# Reading a minibinder interface on Streptococcus Immunity protein 26

The starting design is a 67-residue minibinder with three helices, the second and third of which lie against its target, Immunity protein 26 from Streptococcus.

Target sequence: MVNKLANVREGEIFAIPLFLSDRSDLERFKKSDFSGENKKFAYCRIIKDLGGGGILIEVFTLIDGLSPEIEDIIQSGRLFPPIAINGLGIYKKRWPKVGQQEKYDCEIDSHFSQIQLVLPALPHEKPRLWQNGQEKFISFEESKDYEEWTVWLSSHLEKRIIESLKARGINI

Starting design: MTLEELEREIKRQLRRLPKPFKKSAEHQLQVLRKVEDEQDLDELVEFFMHSVEESRREIREEARAAQ

This is the structural model for those sequences.
Amino acid sequence: MVNKLANVREGEIFAIPLFLSDRSDLERFKKSDFSGENKKFAYCRIIKDLGGGGILIEVFTLIDGLSPEIEDIIQSGRLFPPIAINGLGIYKKRWPKVGQQEKYDCEIDSHFSQIQLVLPALPHEKPRLWQNGQEKFISFEESKDYEEWTVWLSSHLEKRIIESLKARGINI
Amino acid sequence: MTLEELEREIKRQLRRLPKPFKKSAEHQLQVLRKVEDEQDLDELVEFFMHSVEESRREIREEARAAQ
């Protein structure tokens, strides 16, 4: 099993900055990098470490600063279906930890068994649907209905979040 | 490292690693298609280099435990 870059626990919540996308990647991040009025964050909750398949997370719709109420984050709902990330943003502290949900259970709280991801076709293979730890081949047409099992880069995901918010009429 | 050089190295890892360790390389190939700028490329290169080293370490640990 490939070890992840960051040690995470199920139910941990991280803030995702929405104001770094136009800058060169910083080698390290400090708390002062996140200070300031009008700096806005999205949030994610860790669902489960999938090993080589990345870290499974869910991104919520709440947009706020660094001191949100965890219950408000969770109640805001998912911005899009759960995705896998590489964990580099957490490792480099680009995504600061803002809390941990107590007594988190991935099935009760995140409906883990219902989460579906599609690995697009490799050459000479059909796409593969992952669900609840199992994979099966599916058709190309079926694969279009699912979230891609891309192990997202931190900066790339930040851009996706901004674009998803714009599509909902929220400009950051 | 260039995007073309990275793709070549990821494909090399797909051919050489045991199946449990290929999963990360398969996903990294998908991420290559979404790289839009040098920041994305730098992050992917860093993650790839880390993933290879962790795979090598895990393989060595499994071999040691099997003895």
């Amino acid at each position: 099993m490939v070890n992840k870059l960051a040690n995470v626990r199920e139910g941990e919540i991280f803030a995702i900055p929405l104001f770094l996308s136009d800058r060169s990647d910083l080698e390290r991040f400090k708390k002062s990098d996140f200070s300031g009025e009008n700096k806005k964050f999205a949030y994610c909750r860790i669902i489960k470490d999938l090993g080589g398949g990345g870290i499974l997370i869910e991104v919520f719709t709440l947009i706020d600063g660094l001191s949100p109420e965890i219950e408000d984050i969770i109640q805001s709902g998912r911005l899009f279906p759960p995705i896998a990330i590489n964990g580099l943003g957490i490792y480099k502290k680009r995504w600061p930890k803002v809390g941990q949900q107590e007594k988190y259970d991935c099935e009760i709280d995140s409906h883990f068994s219902q989460i579906q991801l599609v690995l697009p076709a490799l050459p000479h293979e059909k796409p593969r649907l992952w669900q609840n730890g199992q994979e099966k081949f599916i058709s190309f047409e079926e694969s279009k209905d699912y979230e891609e099992w891309t192990v997202w880069l931190s900066s790339h995901l930040e851009k996706r979040i901004i674009e998803s918010l714009k599509a909902r009429g929220i400009n950051i | 490292m260039t995007l073309e050089e990275l793709e070549r190295e990821i494909k090399r890892q797909l051919r050489r690693l045991p199946k449990p360790f290929k999963k990360s390389a398969e996903h990294q190939l998908q991420v290559l298609r979404k790289v839009e700028d040098e920041q994305d490329l730098d992050e992917l290169v860093e993650f790839f280099m880390h993933s290879v080293e962790e795979s090598r370490r895990e393989i060595r640990e499994e071999a040691r435990a099997a003895q």

On the binder's second helix, K23, E26 and K34 form salt bridges with target E135, R128 and E148, respectively, while H27 and V31 rest along the target loop around W149 to L153. On its third helix, D40 and E43 hydrogen-bond to the start of a target helix at S154 and S155, E46 pairs with target K92, and F47 lies against target L5 and N86.

All structures and binding outcomes here are computational estimates, and none has been measured. Each candidate makes one replacement in the working design, meaning the best binder so far, and is compared with it.

## 1. H27F

Against the target, the H27F form is predicted to perform about on a par with the starting design. Binder H27 lies against target W149 and V151 and hydrogen-bonds to the W149 backbone. Phenylalanine gives up that bond but extends the packing to target G52, G53 and L119, while binder K23 and E26 lose some of theirs. The gains and losses plausibly cancel, and H27 stays.

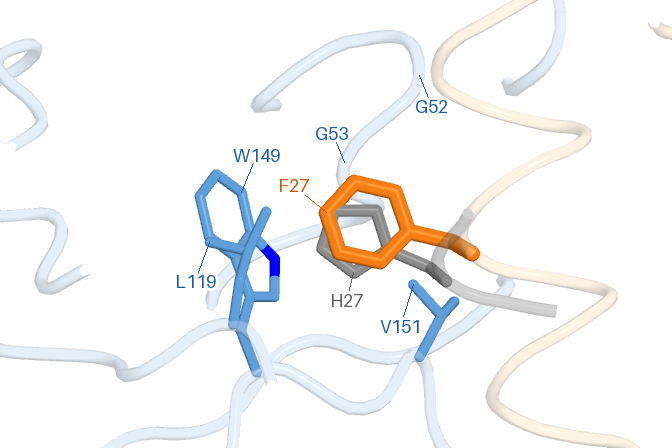
H27F is shown with target G52, G53, L119, W149 and V151, with the old side chain gray, the new one orange and target residues blue. Each close-up shows one of several predicted models, with close polar atoms joined by dashes; some don't hold up in repeat predictions, and the text doesn't count them.

## 2. E46Y

The E46Y mutant is expected to bind far less avidly than the working design. The glutamate touches target L88 and forms a salt bridge with target K92. Tyrosine offers more surface but no charge, and this candidate cannot be placed reliably on the target. Losing the charge pair is a likely cause, so E46 is kept.

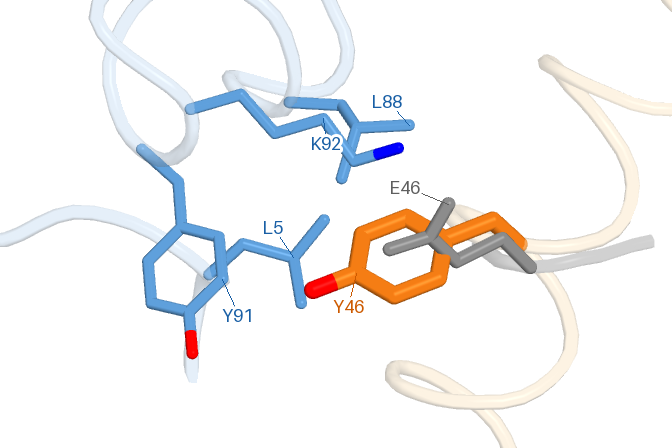
E46Y is laid onto the earlier design's pose beside target L5, L88, Y91 and K92.

## 3. E26W

When E26W is applied, modelled binding weakens. Binder E26 pairs with target R128 and rests against target L119 and L122. Those leucines might seem inviting for tryptophan, but its bulky, neutral ring cannot reproduce the salt bridge. No trustworthy arrangement of the complex emerges to confirm that explanation, and the replacement is dropped.

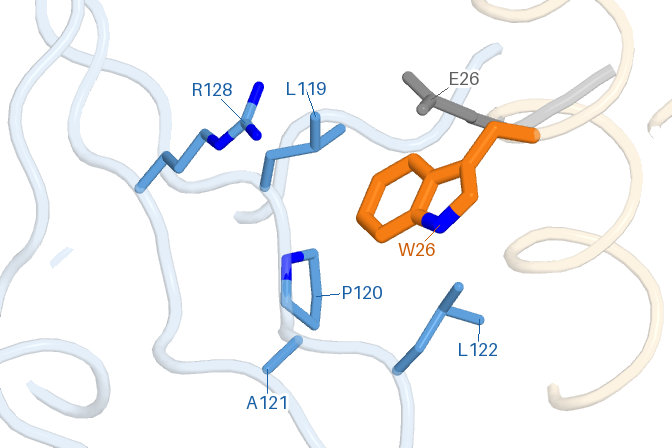
E26W is shown with target L119, P120, A121, L122 and R128.

## 4. K34S

Versus the working design, the K34S variant is predicted to be the weaker binder. The long lysine side chain runs past target T150 and H156 and makes a salt bridge with target E148. Serine is uncharged and probably too short to reach these partners, although the candidate's binding geometry is uncertain. K34 remains.

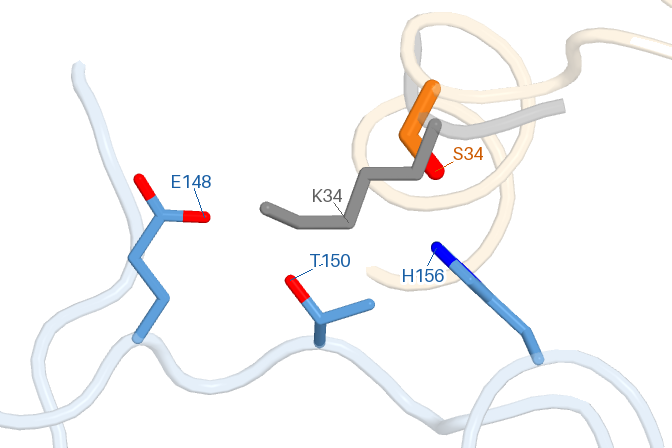
K34S is overlaid on the earlier design's pose with target E148, T150 and H156.

## 5. E26Y

Against the target, the E26Y form is computed to perform worse than the working design. Its contacts cannot be assigned with confidence. Tyrosine has a hydroxyl for hydrogen bonding, but like tryptophan it removes the negative charge facing target R128. The two results suggest that this charge is worth more than an aromatic ring near the target's leucines, and E26 is retained.

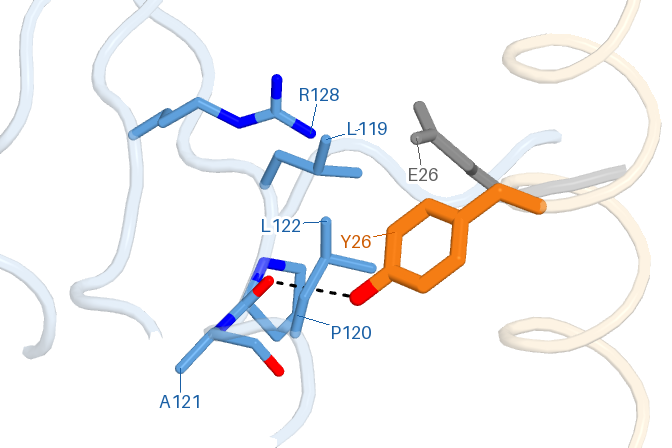
E26Y appears beside target L119, P120, A121, L122 and R128.

## 6. Q30E

The Q30E mutant is expected to bind less avidly than the working design. Binder Q30 sits against target L119 and P120. Glutamate has nearly the same shape, but would bring a negative charge close to these nonpolar residues and to target E148. That may be the cost, though there is no dependable model of the complex to check. Q30 stays.

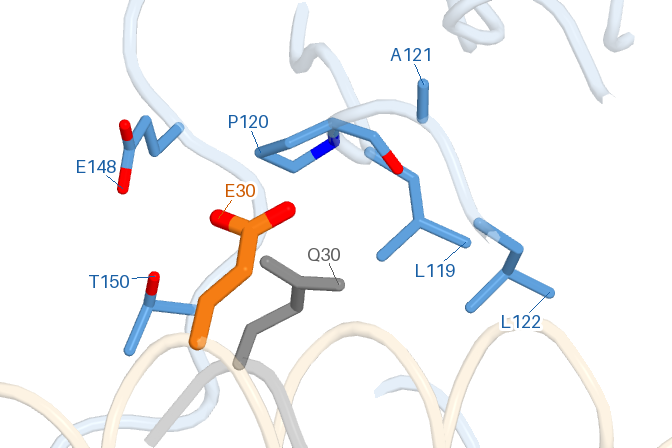
Q30E is placed on the earlier design's pose among target L119, P120, A121, L122, E148 and T150.

## 7. D40S

When D40S is applied, predicted binding weakens sharply. The aspartate touches target L153, hydrogen-bonds to target S155 and pairs with target K159. Serine lacks both its charge and its reach, so it probably cannot hold this patch together. The candidate finds no convincing position on the target, and D40 is kept.

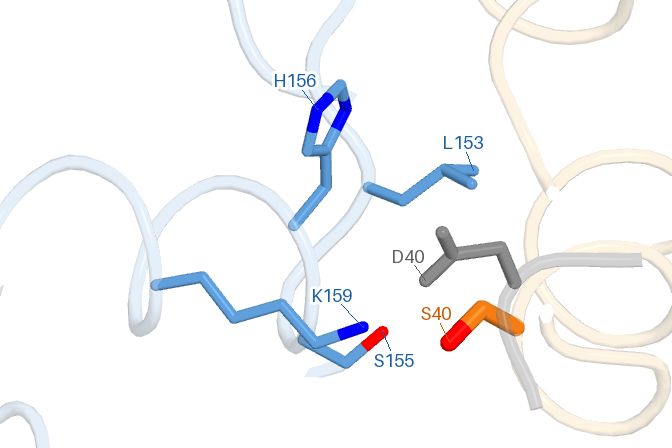
D40S is laid onto the earlier design's pose with target L153, S155, H156 and K159.

## 8. E43I

Versus the working design, the E43I variant is predicted to be a much weaker binder. Besides packing against target L88, L153 and S154, binder E43 hydrogen-bonds to the side chains and backbone of target S154 and S155. The first turn of a helix exposes backbone NH groups, which suit a carboxylate well. Isoleucine's side chain cannot accept hydrogen bonds, which may be why no reliable bound structure results. E43 remains.

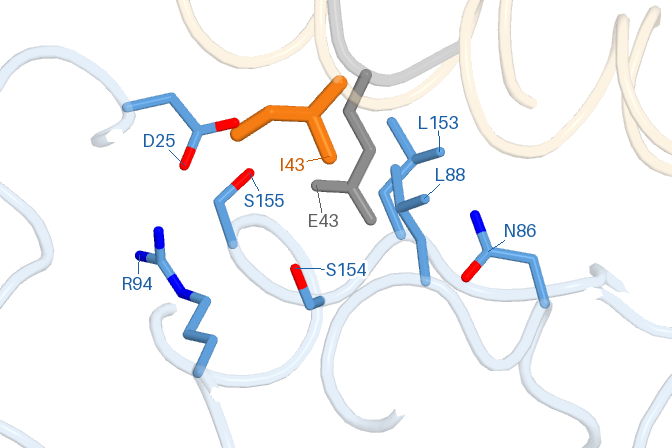
E43I is overlaid on the earlier design's pose with target D25, N86, L88, R94, L153, S154 and S155.

## 9. K23R

Against the target, the K23R form is predicted to perform better than the working design. Arginine keeps the lysine's salt bridge with target E135 and its contact with target G52, and it still lies near the like charge of target R128. What it adds is packing against target G53 and W149. Its broad, flat guanidinium group plausibly suits a surface made of glycine backbone and an aromatic ring. K23R enters the working design.

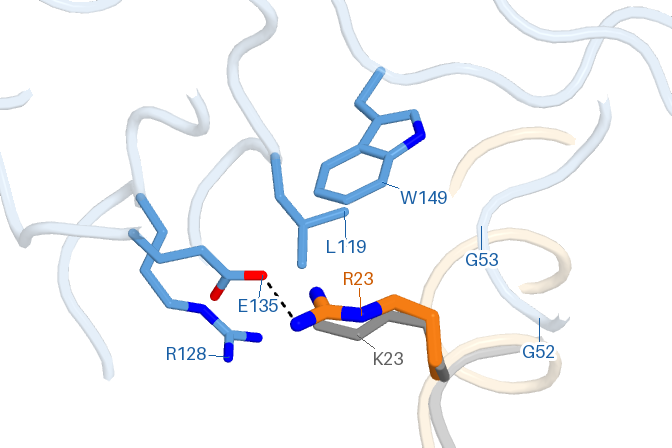
K23R is shown with target G52, G53, L119, R128, E135 and W149.

## 10. L44M

The L44M mutant is expected to bind far less avidly than the working design, which now carries R23. Binder L44 makes a hydrophobic contact with target L153. Methionine is also nonpolar, but it is longer and more flexible, so leucine's branched shape may matter here. With the candidate's placement unresolved, the size of the loss is not fully explained. L44 stays.

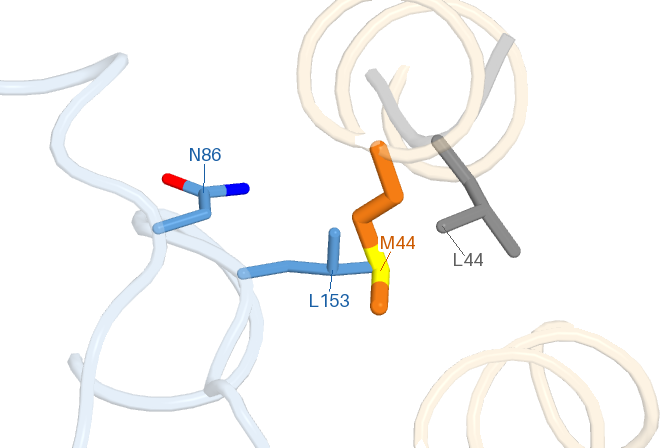
L44M is placed on the earlier design's pose beside target N86 and L153.

## 11. S24L

When S24L is applied, computed binding weakens. Serine and leucine both merely graze target G52, so the larger side chain earns no firm contact. Meanwhile, binder R23 and H27 lose touch with target G53, and binder E26 with target L119. The added bulk may nudge this part of the helix out of position, and S24 is retained.

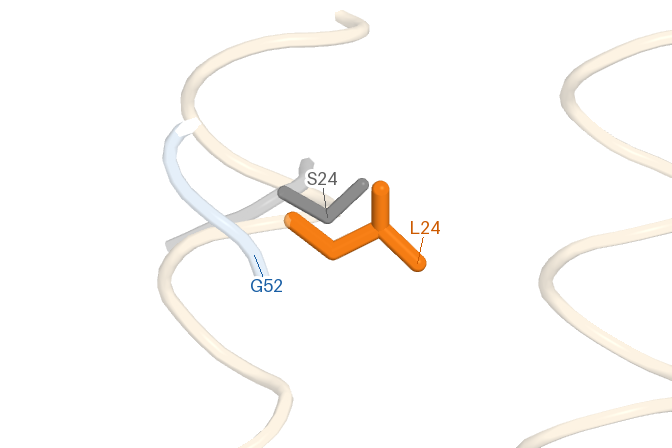
S24L on the binder is shown next to target G52.

## 12. E53Q

Versus the working design, the E53Q variant is predicted to be the weaker binder. Neither side chain contacts the target consistently, yet binder R23 and H27 both lose their packing against target G53. Removing a negative charge could act at a distance or within the binder, but the contacts do not establish a cause. E53 is kept.

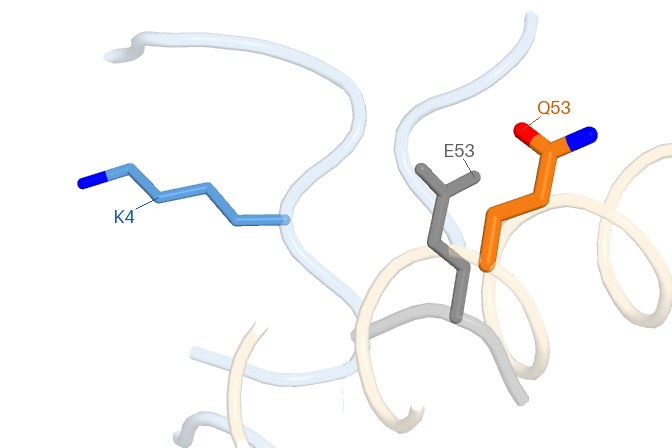
E53Q is shown with target K4.

## 13. E43D

Against the target, the E43D form is computed to perform far worse than the working design. At this stage, binder E43 hydrogen-bonds to target N86 and to the side chain and backbone of target S154. Aspartate keeps the charge but is one methylene shorter, and it yields no credible bound arrangement. Together with E43I, this suggests that the site needs a carboxylate held at glutamate's length. E43 stays.

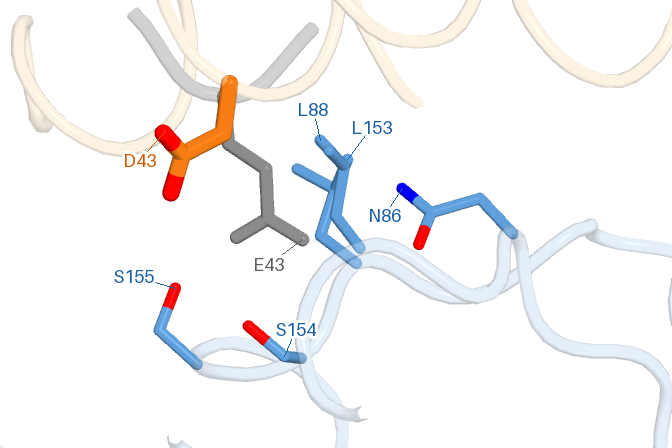
E43D is laid onto the earlier design's pose with target N86, L88, L153, S154 and S155.

## 14. F47W

The F47W mutant is expected to bind far more avidly than the working design. Tryptophan keeps phenylalanine's contacts with target L5 and N86, and its larger ring also reaches target V151, apparently filling the space more completely.

The surrounding interface adjusts too. Binder D40 gains packing and a hydrogen bond with target H156, and binder K34 trades packing against target T150 for a hydrogen bond to it. Binder E26 loses contact with target L119, as does binder V31 with target V151. Some of the benefit may therefore come from how the helices settle. F47W joins K23R in the working design.

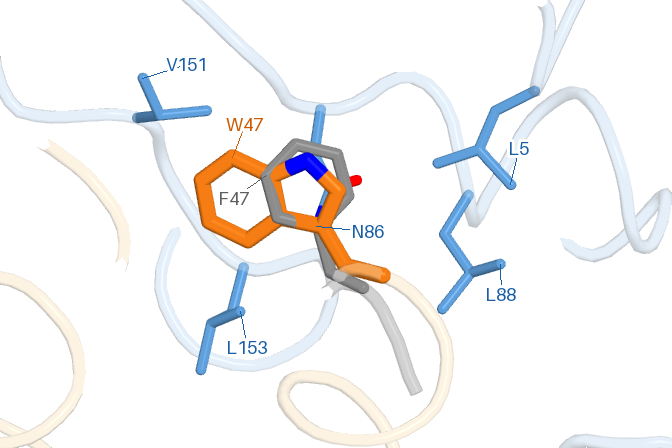
F47W appears among target L5, N86, L88, V151 and L153.

## 15. L3P

When L3P is applied, modelled binding weakens greatly. Binder L3 belongs to the first helix and has no lasting contact with the target, yet the proline candidate cannot be positioned with any certainty. Proline restricts the backbone and lacks an amide hydrogen, so it may disturb the helix or the internal packing that supports the binding face. L3 remains.

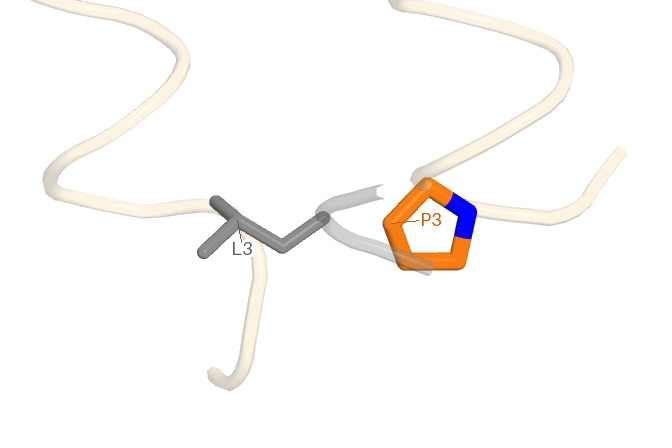
L3P is shown with no target residue close enough to draw.

## 16. R33Q

Versus the working design, the R33Q variant is predicted to be about an equally good binder. Neither arginine nor glutamine engages the target steadily, which fits the lack of effect. Elsewhere, a backbone hydrogen bond appears between binder S24 and target G52, while binder W47 loses contact with target L5. With no clear advantage to the replacement, R33 stays.

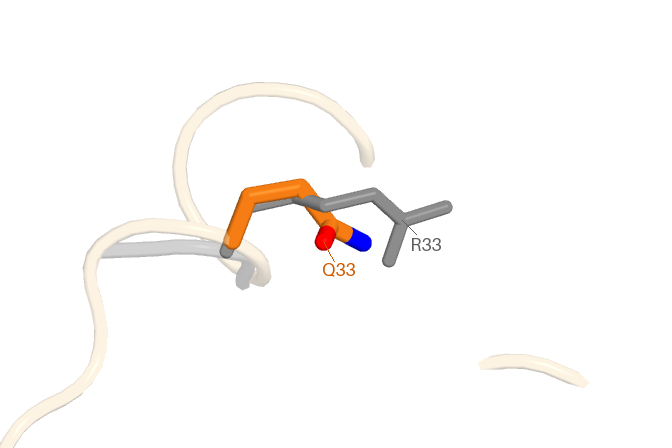
R33Q is shown without target residues, as none lies near enough.

## 17. V31I

Against the target, the V31I form is predicted to perform far worse than the working design. Valine now rests against target L153, and isoleucine touches target T150 as well. Binder E26 also gains contact with target L122. However, binder D40 loses its packing against target L153 and H156 and its hydrogen bond to H156. The extra carbon may act as a wedge, costing better contacts than it creates. V31 is kept.

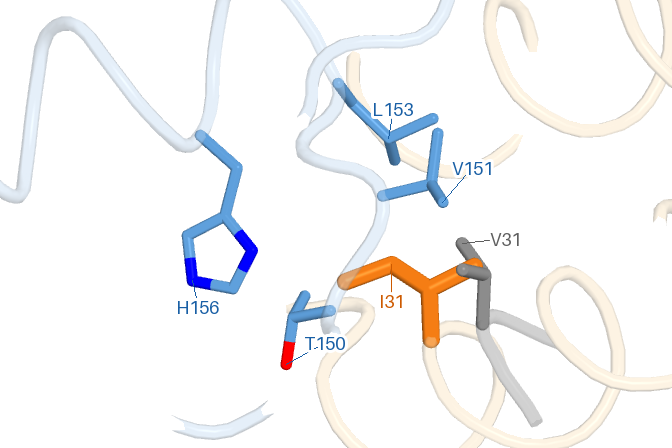
V31I is shown with target T150, V151, L153 and H156.

## 18. P18G

The P18G mutant is expected to bind more avidly than the working design. Position 18 lies in the binder loop before the second helix, and neither residue makes a persistent target contact there. The only contact change is that binder W47 no longer touches target L5, which does not explain the gain. Glycine's flexibility might let the helices settle more comfortably, but that is conjecture. P18G is carried forward.

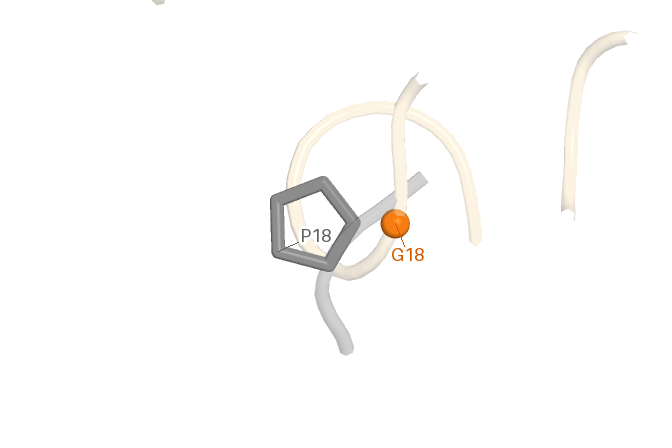
P18G is shown with no target residue within drawing distance.

## 19. E46F

When E46F is applied, predicted binding weakens. Phenylalanine spreads across target L5, L26, L88, Y91 and K92, and binder D42 and W47 also gain packing. However, the salt bridge to target K92 disappears, binder D40 and E43 lose hydrogen bonds to target S155 and S154, respectively, and E43 comes near the like charge of target D25. As with tyrosine, aromatic surface seems a poor exchange for the charge. E46 is retained.

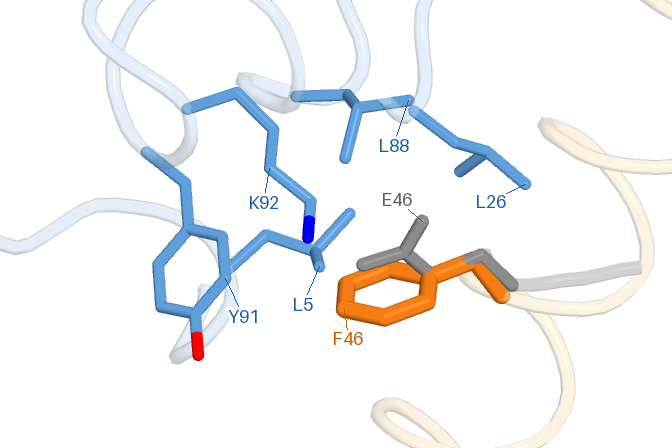
E46F appears beside target L5, L26, L88, Y91 and K92.

## What the predictions favor

The best design overall is P18G/K23R/F47W, which is predicted to bind far better than the start and has a confidently modelled interface.

Final design: MTLEELEREIKRQLRRLGKPFKRSAEHQLQVLRKVEDEQDLDELVEWFMHSVEESRREIREEARAAQ

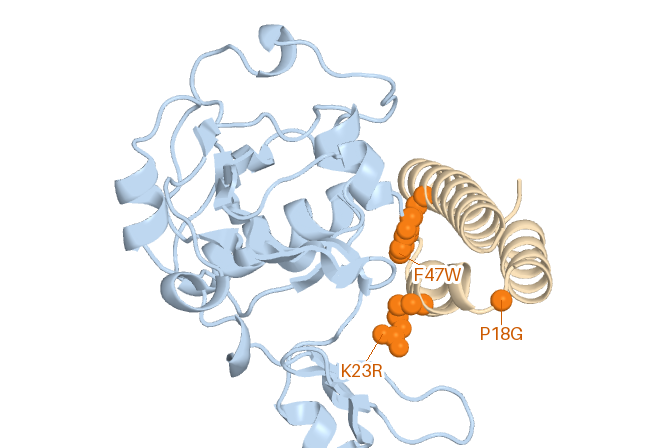
The whole final complex is shown with the target pale blue, the binder pale orange and the replacements P18G/K23R/F47W as orange spheres.

On the binder's third helix, the predictions favor tryptophan at 47, reaching target N86 and V151, and leucine at 44. Around them they favor acidic side chains: aspartate at 40 for target S155 and H156, the full length of glutamate at 43 for target N86 and S154, and glutamate at 46 for target K92.

On the second helix, they favor complementary charges, with binder R23, E26 and K34 facing target E135, R128 and E148, along with neutral glutamine at 30 and compact valine at 31. Position 27 tolerates histidine or phenylalanine, and position 33 arginine or glutamine. Outside the firm contacts, they prefer glycine at 18 and glutamate at 53, for reasons that remain unclear.

The predictions argue against trading the salt bridges at binder positions 26 and 46 for aromatic rings, shortening or neutralizing the acids near target S154 and S155, adding bulk at binder positions 24 or 31, and putting proline at 3. Even conservative replacements such as E43D, L44M and V31I carry large predicted costs, so this target appears to want the exact length and shape of a side chain as much as its chemical class.